# Substitutions in a minibinder for a ribbon-helix-helix regulator

The target was an Arc/MetJ-type ribbon-helix-helix transcriptional regulator from Actinomycetes, possibly one domain of it: MTDMRRISVLLPADVVAAIEKLTNDVPQFVAETVADRVRTETDASRVRRQLLREELDRYEEEHGAFTEEELDAARTRIHQALTGDP

The starting design was a 91-residue, four-helix minibinder: MSEEEKEKIKKVINAIDENFENILKTLKEKGLEKEYKERKKKRKKSKKFIKKIIELAEKEEISAEEAIEVLGIFGFVFGGIRAELKLKEEN

The two are predicted to dock like this:
């Protein structure tokens, strides 16, 4: 079940005029365009994470899985590097 | 990517390099020639991996935070932590 929420936006007048040349239903055009852009951005983020995950998997296959001890130690060293403490 | 984010990534990379240098020195001092050569090979692969991750961050295909996490986990674990834990076990 999809909840609908109303928002209000201000658009430059020249942008609104351009939209009116493209469609007879300005609110629908805006809603569909925003939904498409959100879907595109969400898909791009998912693809980026997938590519990174695949590279990590390749490394783990070649070198073995990380243990919790190794992860904890690595996170500590990341923190030390970022704070400047040796 | 902001200049602050670039500097953070550079700090992590420098720390990873120092970690590799330290474990290589330890292995050479202990006369563990086979392990020393194996670790040098891993350093070479790690440098290629580091370049790949930096490229993704510069293209904004991953965030700086994601890059730091991945670089740090892979770089530090294969750069020394795993070898250090093994040396402690045998001692």

The site comprised two helical stretches of the target, R48 to H63 and E70 to L82, and the intervening loop carrying G64, A65 and F66. It mixed nonpolar side chains with charged ones. All structures and binding effects described here were computed, and none was measured.

Every substitution was in the binder. Each variant was built on and compared with the current lead, initially the starting design.

## 1. I73K/F76R

Both positions lay in helix 3, where I73 packed against target F66 and L71, and F76 against target A74, R77 and I78. Predicted binding was weaker, and no reliable pose emerged. Placing positive charges against this largely nonpolar surface was probably costly, though the two effects could not be separated.

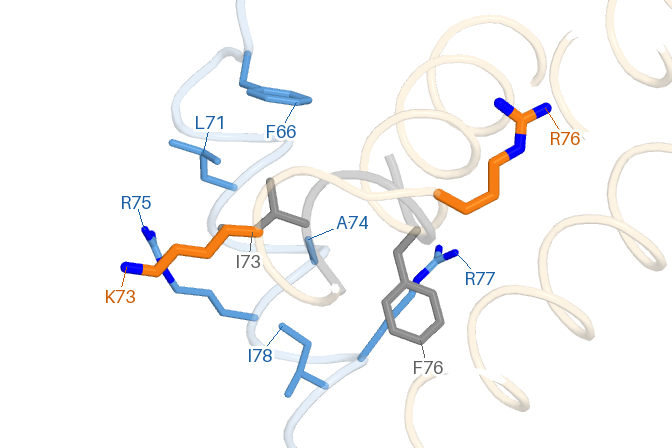
I73K/F76R laid onto the earlier pose near target F66, L71, A74, R77 and I78, with old side chains gray, new ones orange and target residues blue. Throughout, dashed lines are the polar contacts of just the one model drawn; the discussion ignores those that don't recur across predictions.

## 2. K11L

K11, in helix 1, only grazed target A81 and L82. The substitution left predicted binding essentially unchanged. Leucine made the same glancing contacts, apparently too distant for its nonpolar surface to help.

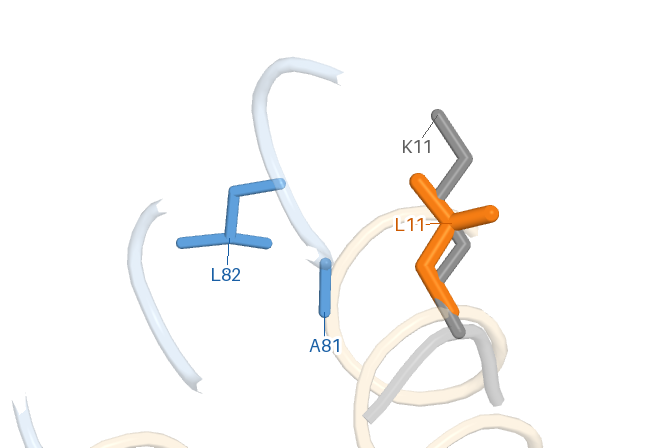
K11L beside target A81 and L82.

## 3. E61G/L85K

E61, in the loop after helix 2, brushed target R48, while L85 in helix 4 rested on target E69. Predicted binding was stronger, and this variant became the current lead.

Neither new residue explained the gain directly: G61 still only brushed R48, and K85 had no lasting contact. Elsewhere, binder I62 gained packing on target L52, and binder R82 replaced I81 in packing on target E70. Glycine may have let the loop settle differently, but neither substitution was tested alone.

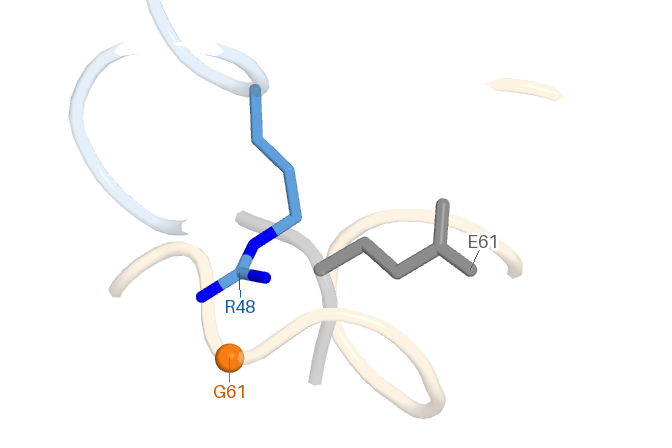
E61G near target R48.

## 4. K45E/F78E

K45, in helix 2, had no persistent contact in the current lead, while F78 in helix 3 lay against target Y59, H63 and F66. Predicted binding stayed about level. E45 just reached target H63, and E78 packed on and hydrogen-bonded to target Y59. That polar contact may have offset the lost aromatic packing.

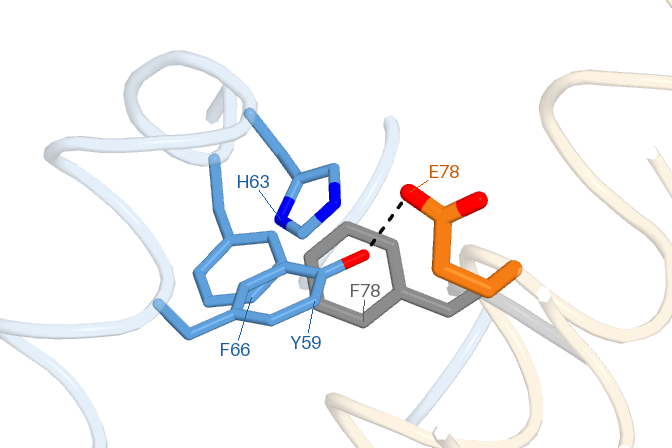
F78E among target Y59, H63 and F66.

## 5. L56I/R82A

Binder L56, in helix 2, packed on target L52. R82, in helix 4, hydrogen-bonded to the backbone of target H63, G64 and A65, and met target E70 through packing and a salt bridge. The pair weakened predicted binding.

I56 touched target R48 instead, A82 held no steady contact, and binder F78 lost target F66. Removing arginine's polar network was the likelier cause, although the other substitution may have contributed.

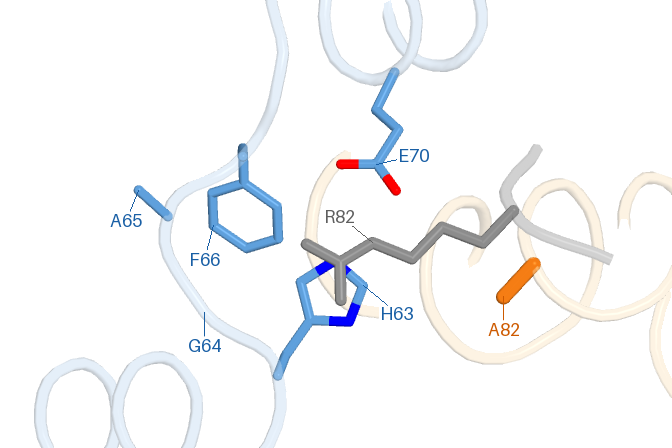
R82A facing target H63, G64, A65, F66 and E70.

## 6. K52P/I73L

K52, in helix 2, packed on target E55 and formed a salt bridge with it, while I73 contacted target F66 and L71. Predicted binding was far weaker, with no dependable pose. Proline was the main suspect: it removes the charge and lacks the backbone NH that a helix needs for hydrogen bonding.

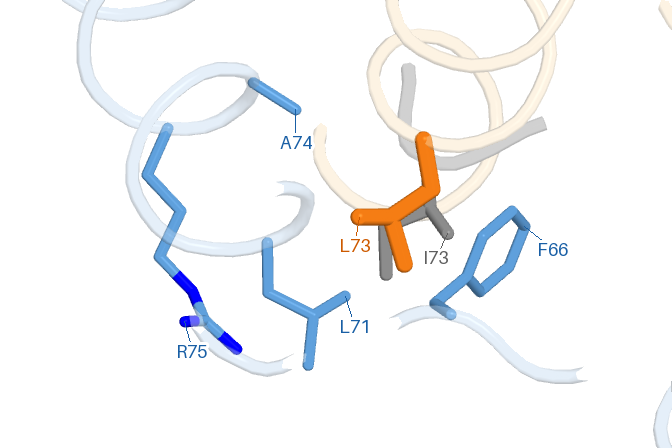
I73L near target F66, L71, A74 and R75.

## 7. I81A/E84Q

In helix 4, I81 sat against target A73, A74 and R77, and E84 formed a salt bridge with that same arginine. Much weaker predicted binding followed, and the complex could not be placed with confidence. Alanine offers less packing surface and glutamine has no charge, so the variant probably gave up two neighboring holds together.

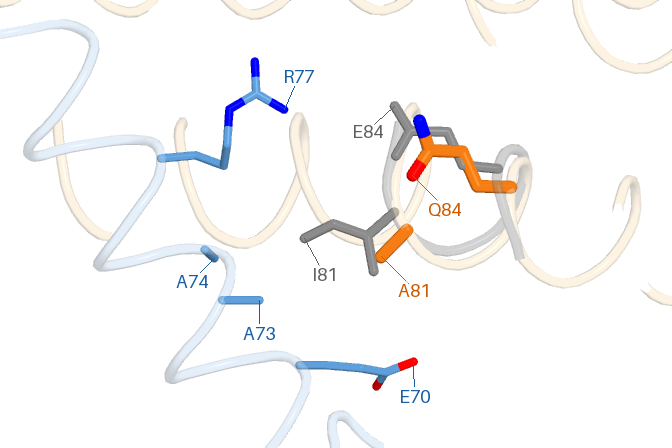
I81A/E84Q opposite target E70, A73, A74 and R77.

## 8. E84V

This substitution changed only E84, the salt-bridge partner of target R77. Predicted binding was weaker, again without a trustworthy pose. Valine, like glutamine, cannot supply a negative charge, suggesting that the ion pair mattered. Its poorer fit to helical geometry may have added to the cost.

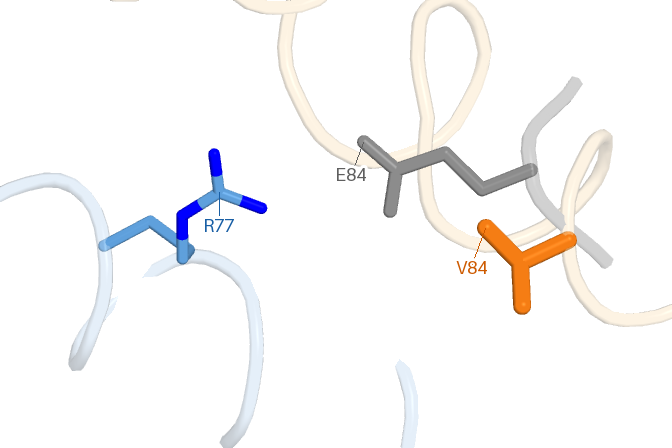
E84V beside target R77.

## 9. E66D/F74V

In helix 3, E66 formed a salt bridge with target R49, and F74 packed on target Y59. The variant showed stronger predicted binding and became the current lead.

D66 packed against R49, while V74 reached both Y59 and F66 of the target. Binder K45, I53 and E60 gained contacts with target H63, E55 and L51, respectively, although binder L56 lost target L52. The smaller side chains may have let the helices seat better, but the credit belonged to the pair.

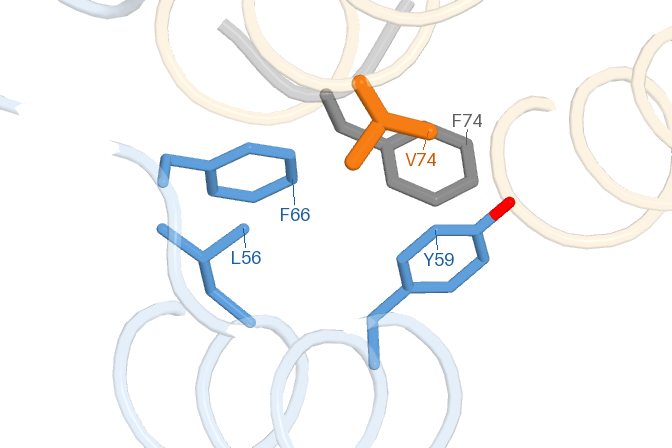
F74V among target L56, Y59 and F66.

## 10. S46K/I62Y

S46, in helix 2, lightly touched target Y59, and the loop residue I62 packed on target R48 and L52. Predicted binding became far weaker.

K46 had no stable contact, whereas Y62 kept both partners and added target L51. However, binder K45, F49 and D66 lost their packing on target H63, E55 and R49, respectively. Either larger side chain could have shifted the binder, so that a local gain came with wider losses.

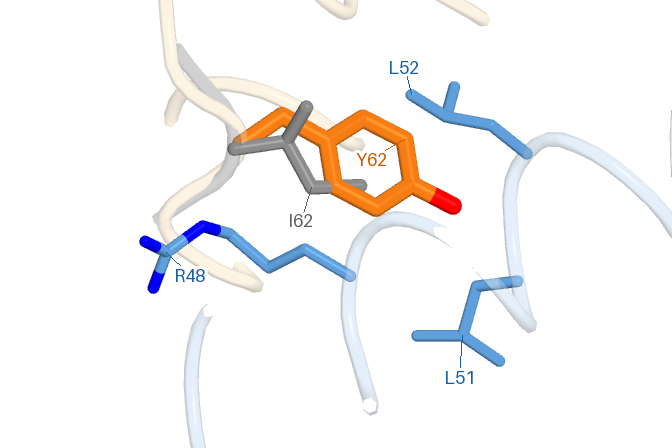
I62Y against target R48, L51 and L52.

## 11. K8W

K8, in helix 1, leaned on target L82. There was no appreciable change in predicted binding. Tryptophan kept that contact, while binder V74 lost target F66. Lysine's hydrocarbon stem may already have supplied what this edge of the site could use.

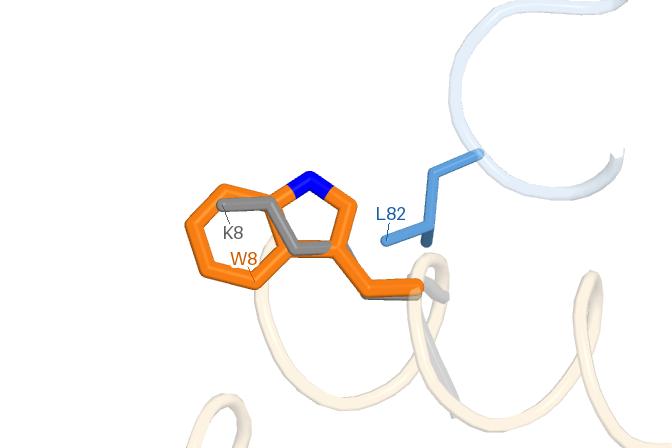
K8W beside target L82.

## 12. I73V/R82N

I73 packed on target F66 and L71. R82 hydrogen-bonded to the backbone of target A65, and both packed and paired its charge with target E70. Together the substitutions gave weaker predicted binding.

V73 retained both partners, but N82 kept only the packing on E70. As with R82A, losing arginine's reach and charge offered a plausible explanation, though neither variant isolated it.

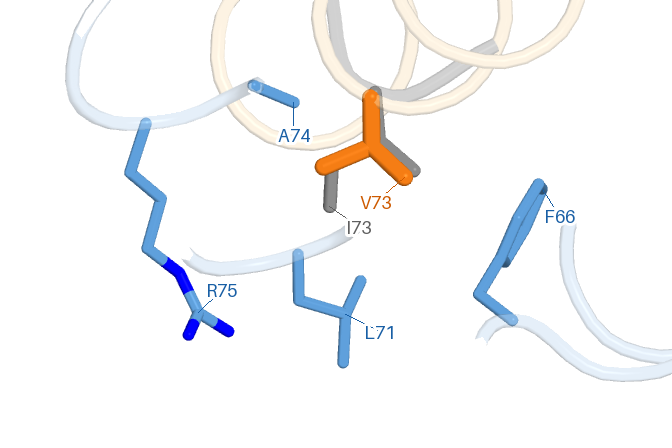
I73V near target F66, L71, A74 and R75.

## 13. I73L/V77I

These helix 3 residues shared target F66, with I73 also touching target L71 and V77 touching target E70. Predicted binding held roughly steady. L73 lost F66, while I77 kept its partners and added target A74. The patch seemed to tolerate modest nonpolar exchanges, which further implicated proline in variant 6.

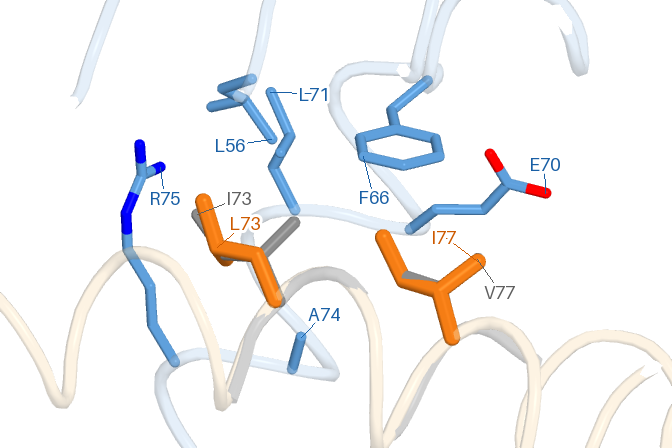
I73L/V77I against target F66, E70, L71 and A74.

## 14. E69Y

Binder E69, in helix 3, formed a salt bridge with target R75. With tyrosine there, predicted binding was about the same. Y69 hydrogen-bonded to R75 and packed against it, apparently a fair exchange for the ion pair.

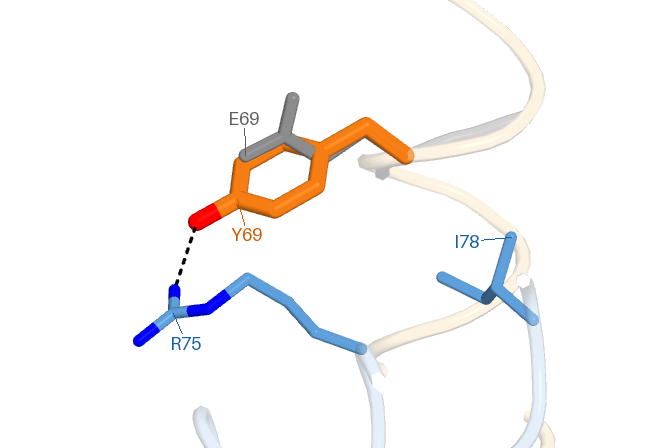
E69Y near target R75 and I78.

## 15. F78E

F78 still lay against target Y59, H63 and F66. The single substitution strengthened predicted binding, making this the current lead.

E78 packed on Y59 and hydrogen-bonded to it. Binder K42 gained a hydrogen bond to target H63, while binder I68 and I81 gained packing on target L82 and E70, respectively. Glutamate can accept a hydrogen bond from the tyrosine hydroxyl, which probably suited this spot. Variant 4 had made the same bond without a net gain, but it also carried K45E and lacked E66D/F74V, so either difference could have mattered.

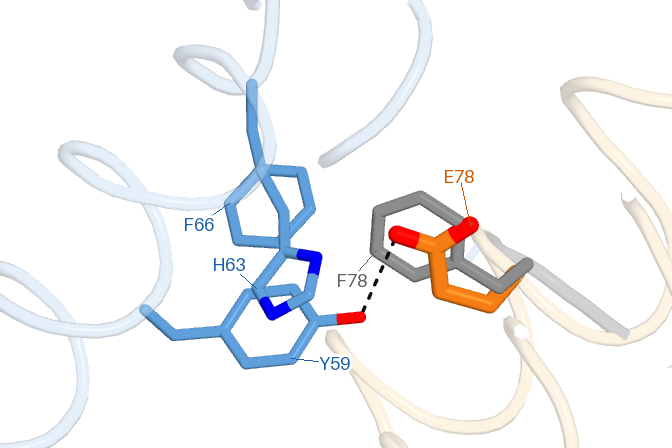
F78E beside target Y59, H63 and F66.

## 16. S2N

S2, near the binder's N terminus, had no sustained contact with the target. Predicted binding scarcely moved. Asparagine made no lasting contact either, as expected for a position away from the interface.

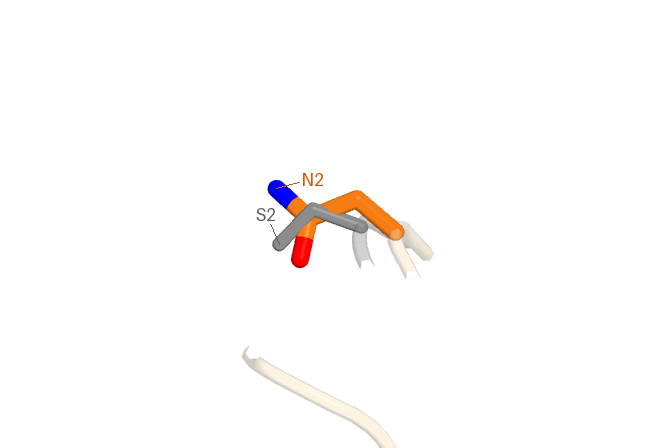
S2N, with no target residue close enough to be drawn.

## 17. I53V

I53, in helix 2, packed on target L52 and E55. The result was comparable predicted binding. The shorter valine only skimmed L52, suggesting that the lost packing had contributed little.

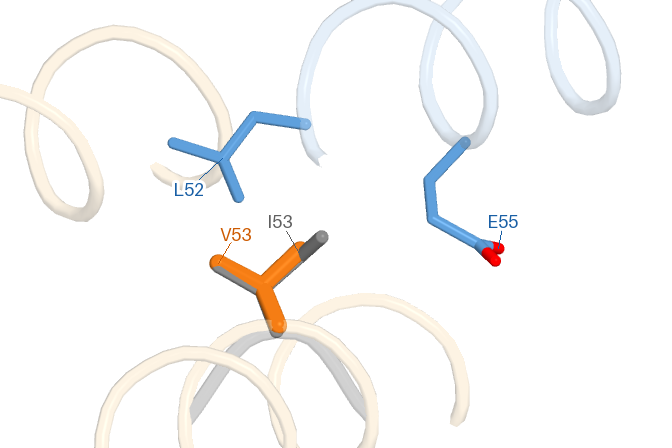
I53V near target L52 and E55.

## The final design

The best design was variant 15, carrying E61G/E66D/F74V/F78E/L85K: MSEEEKEKIKKVINAIDENFENILKTLKEKGLEKEYKERKKKRKKSKKFIKKIIELAEKEGISAEDAIEVLGIVGFVEGGIRAEKKLKEEN

Its predicted binding was far stronger than that of the starting design, and its interface was modelled with confidence.

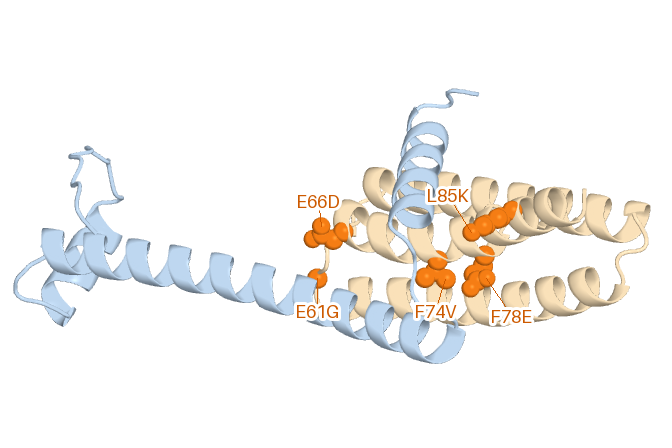
The final complex, with the target pale blue, the binder pale orange and side chains that differ from the start as orange spheres.

## What the predictions favor

The predictions favored a nonpolar center on helices 3 and 4. Binder I73, V74, F76, V77 and I81 together covered target Y59, F66, L71, A73, A74 and I78. Conservative exchanges at 73 and 77 were tolerated together, whereas charging 73 and 76 together was not.

Around that center, the models favored specific polar partners: glutamate at binder 84 for target R77, glutamate at 78 for target Y59, and arginine at 82 for target E70 and the backbone of H63 to A65. Binder 69 could meet target R75 with either glutamate or tyrosine. Toward target R48 and R49, the final design used G61, I62 and D66, with D66 forming a salt bridge to R49, although these choices were never tested singly.

The predictions argued against removing the charge at binder 84 and, from paired substitutions only, against shortening 81 or 82, putting proline at 52, or enlarging 46 and 62. Extra nonpolar surface at 8 or 11 brought no predicted benefit.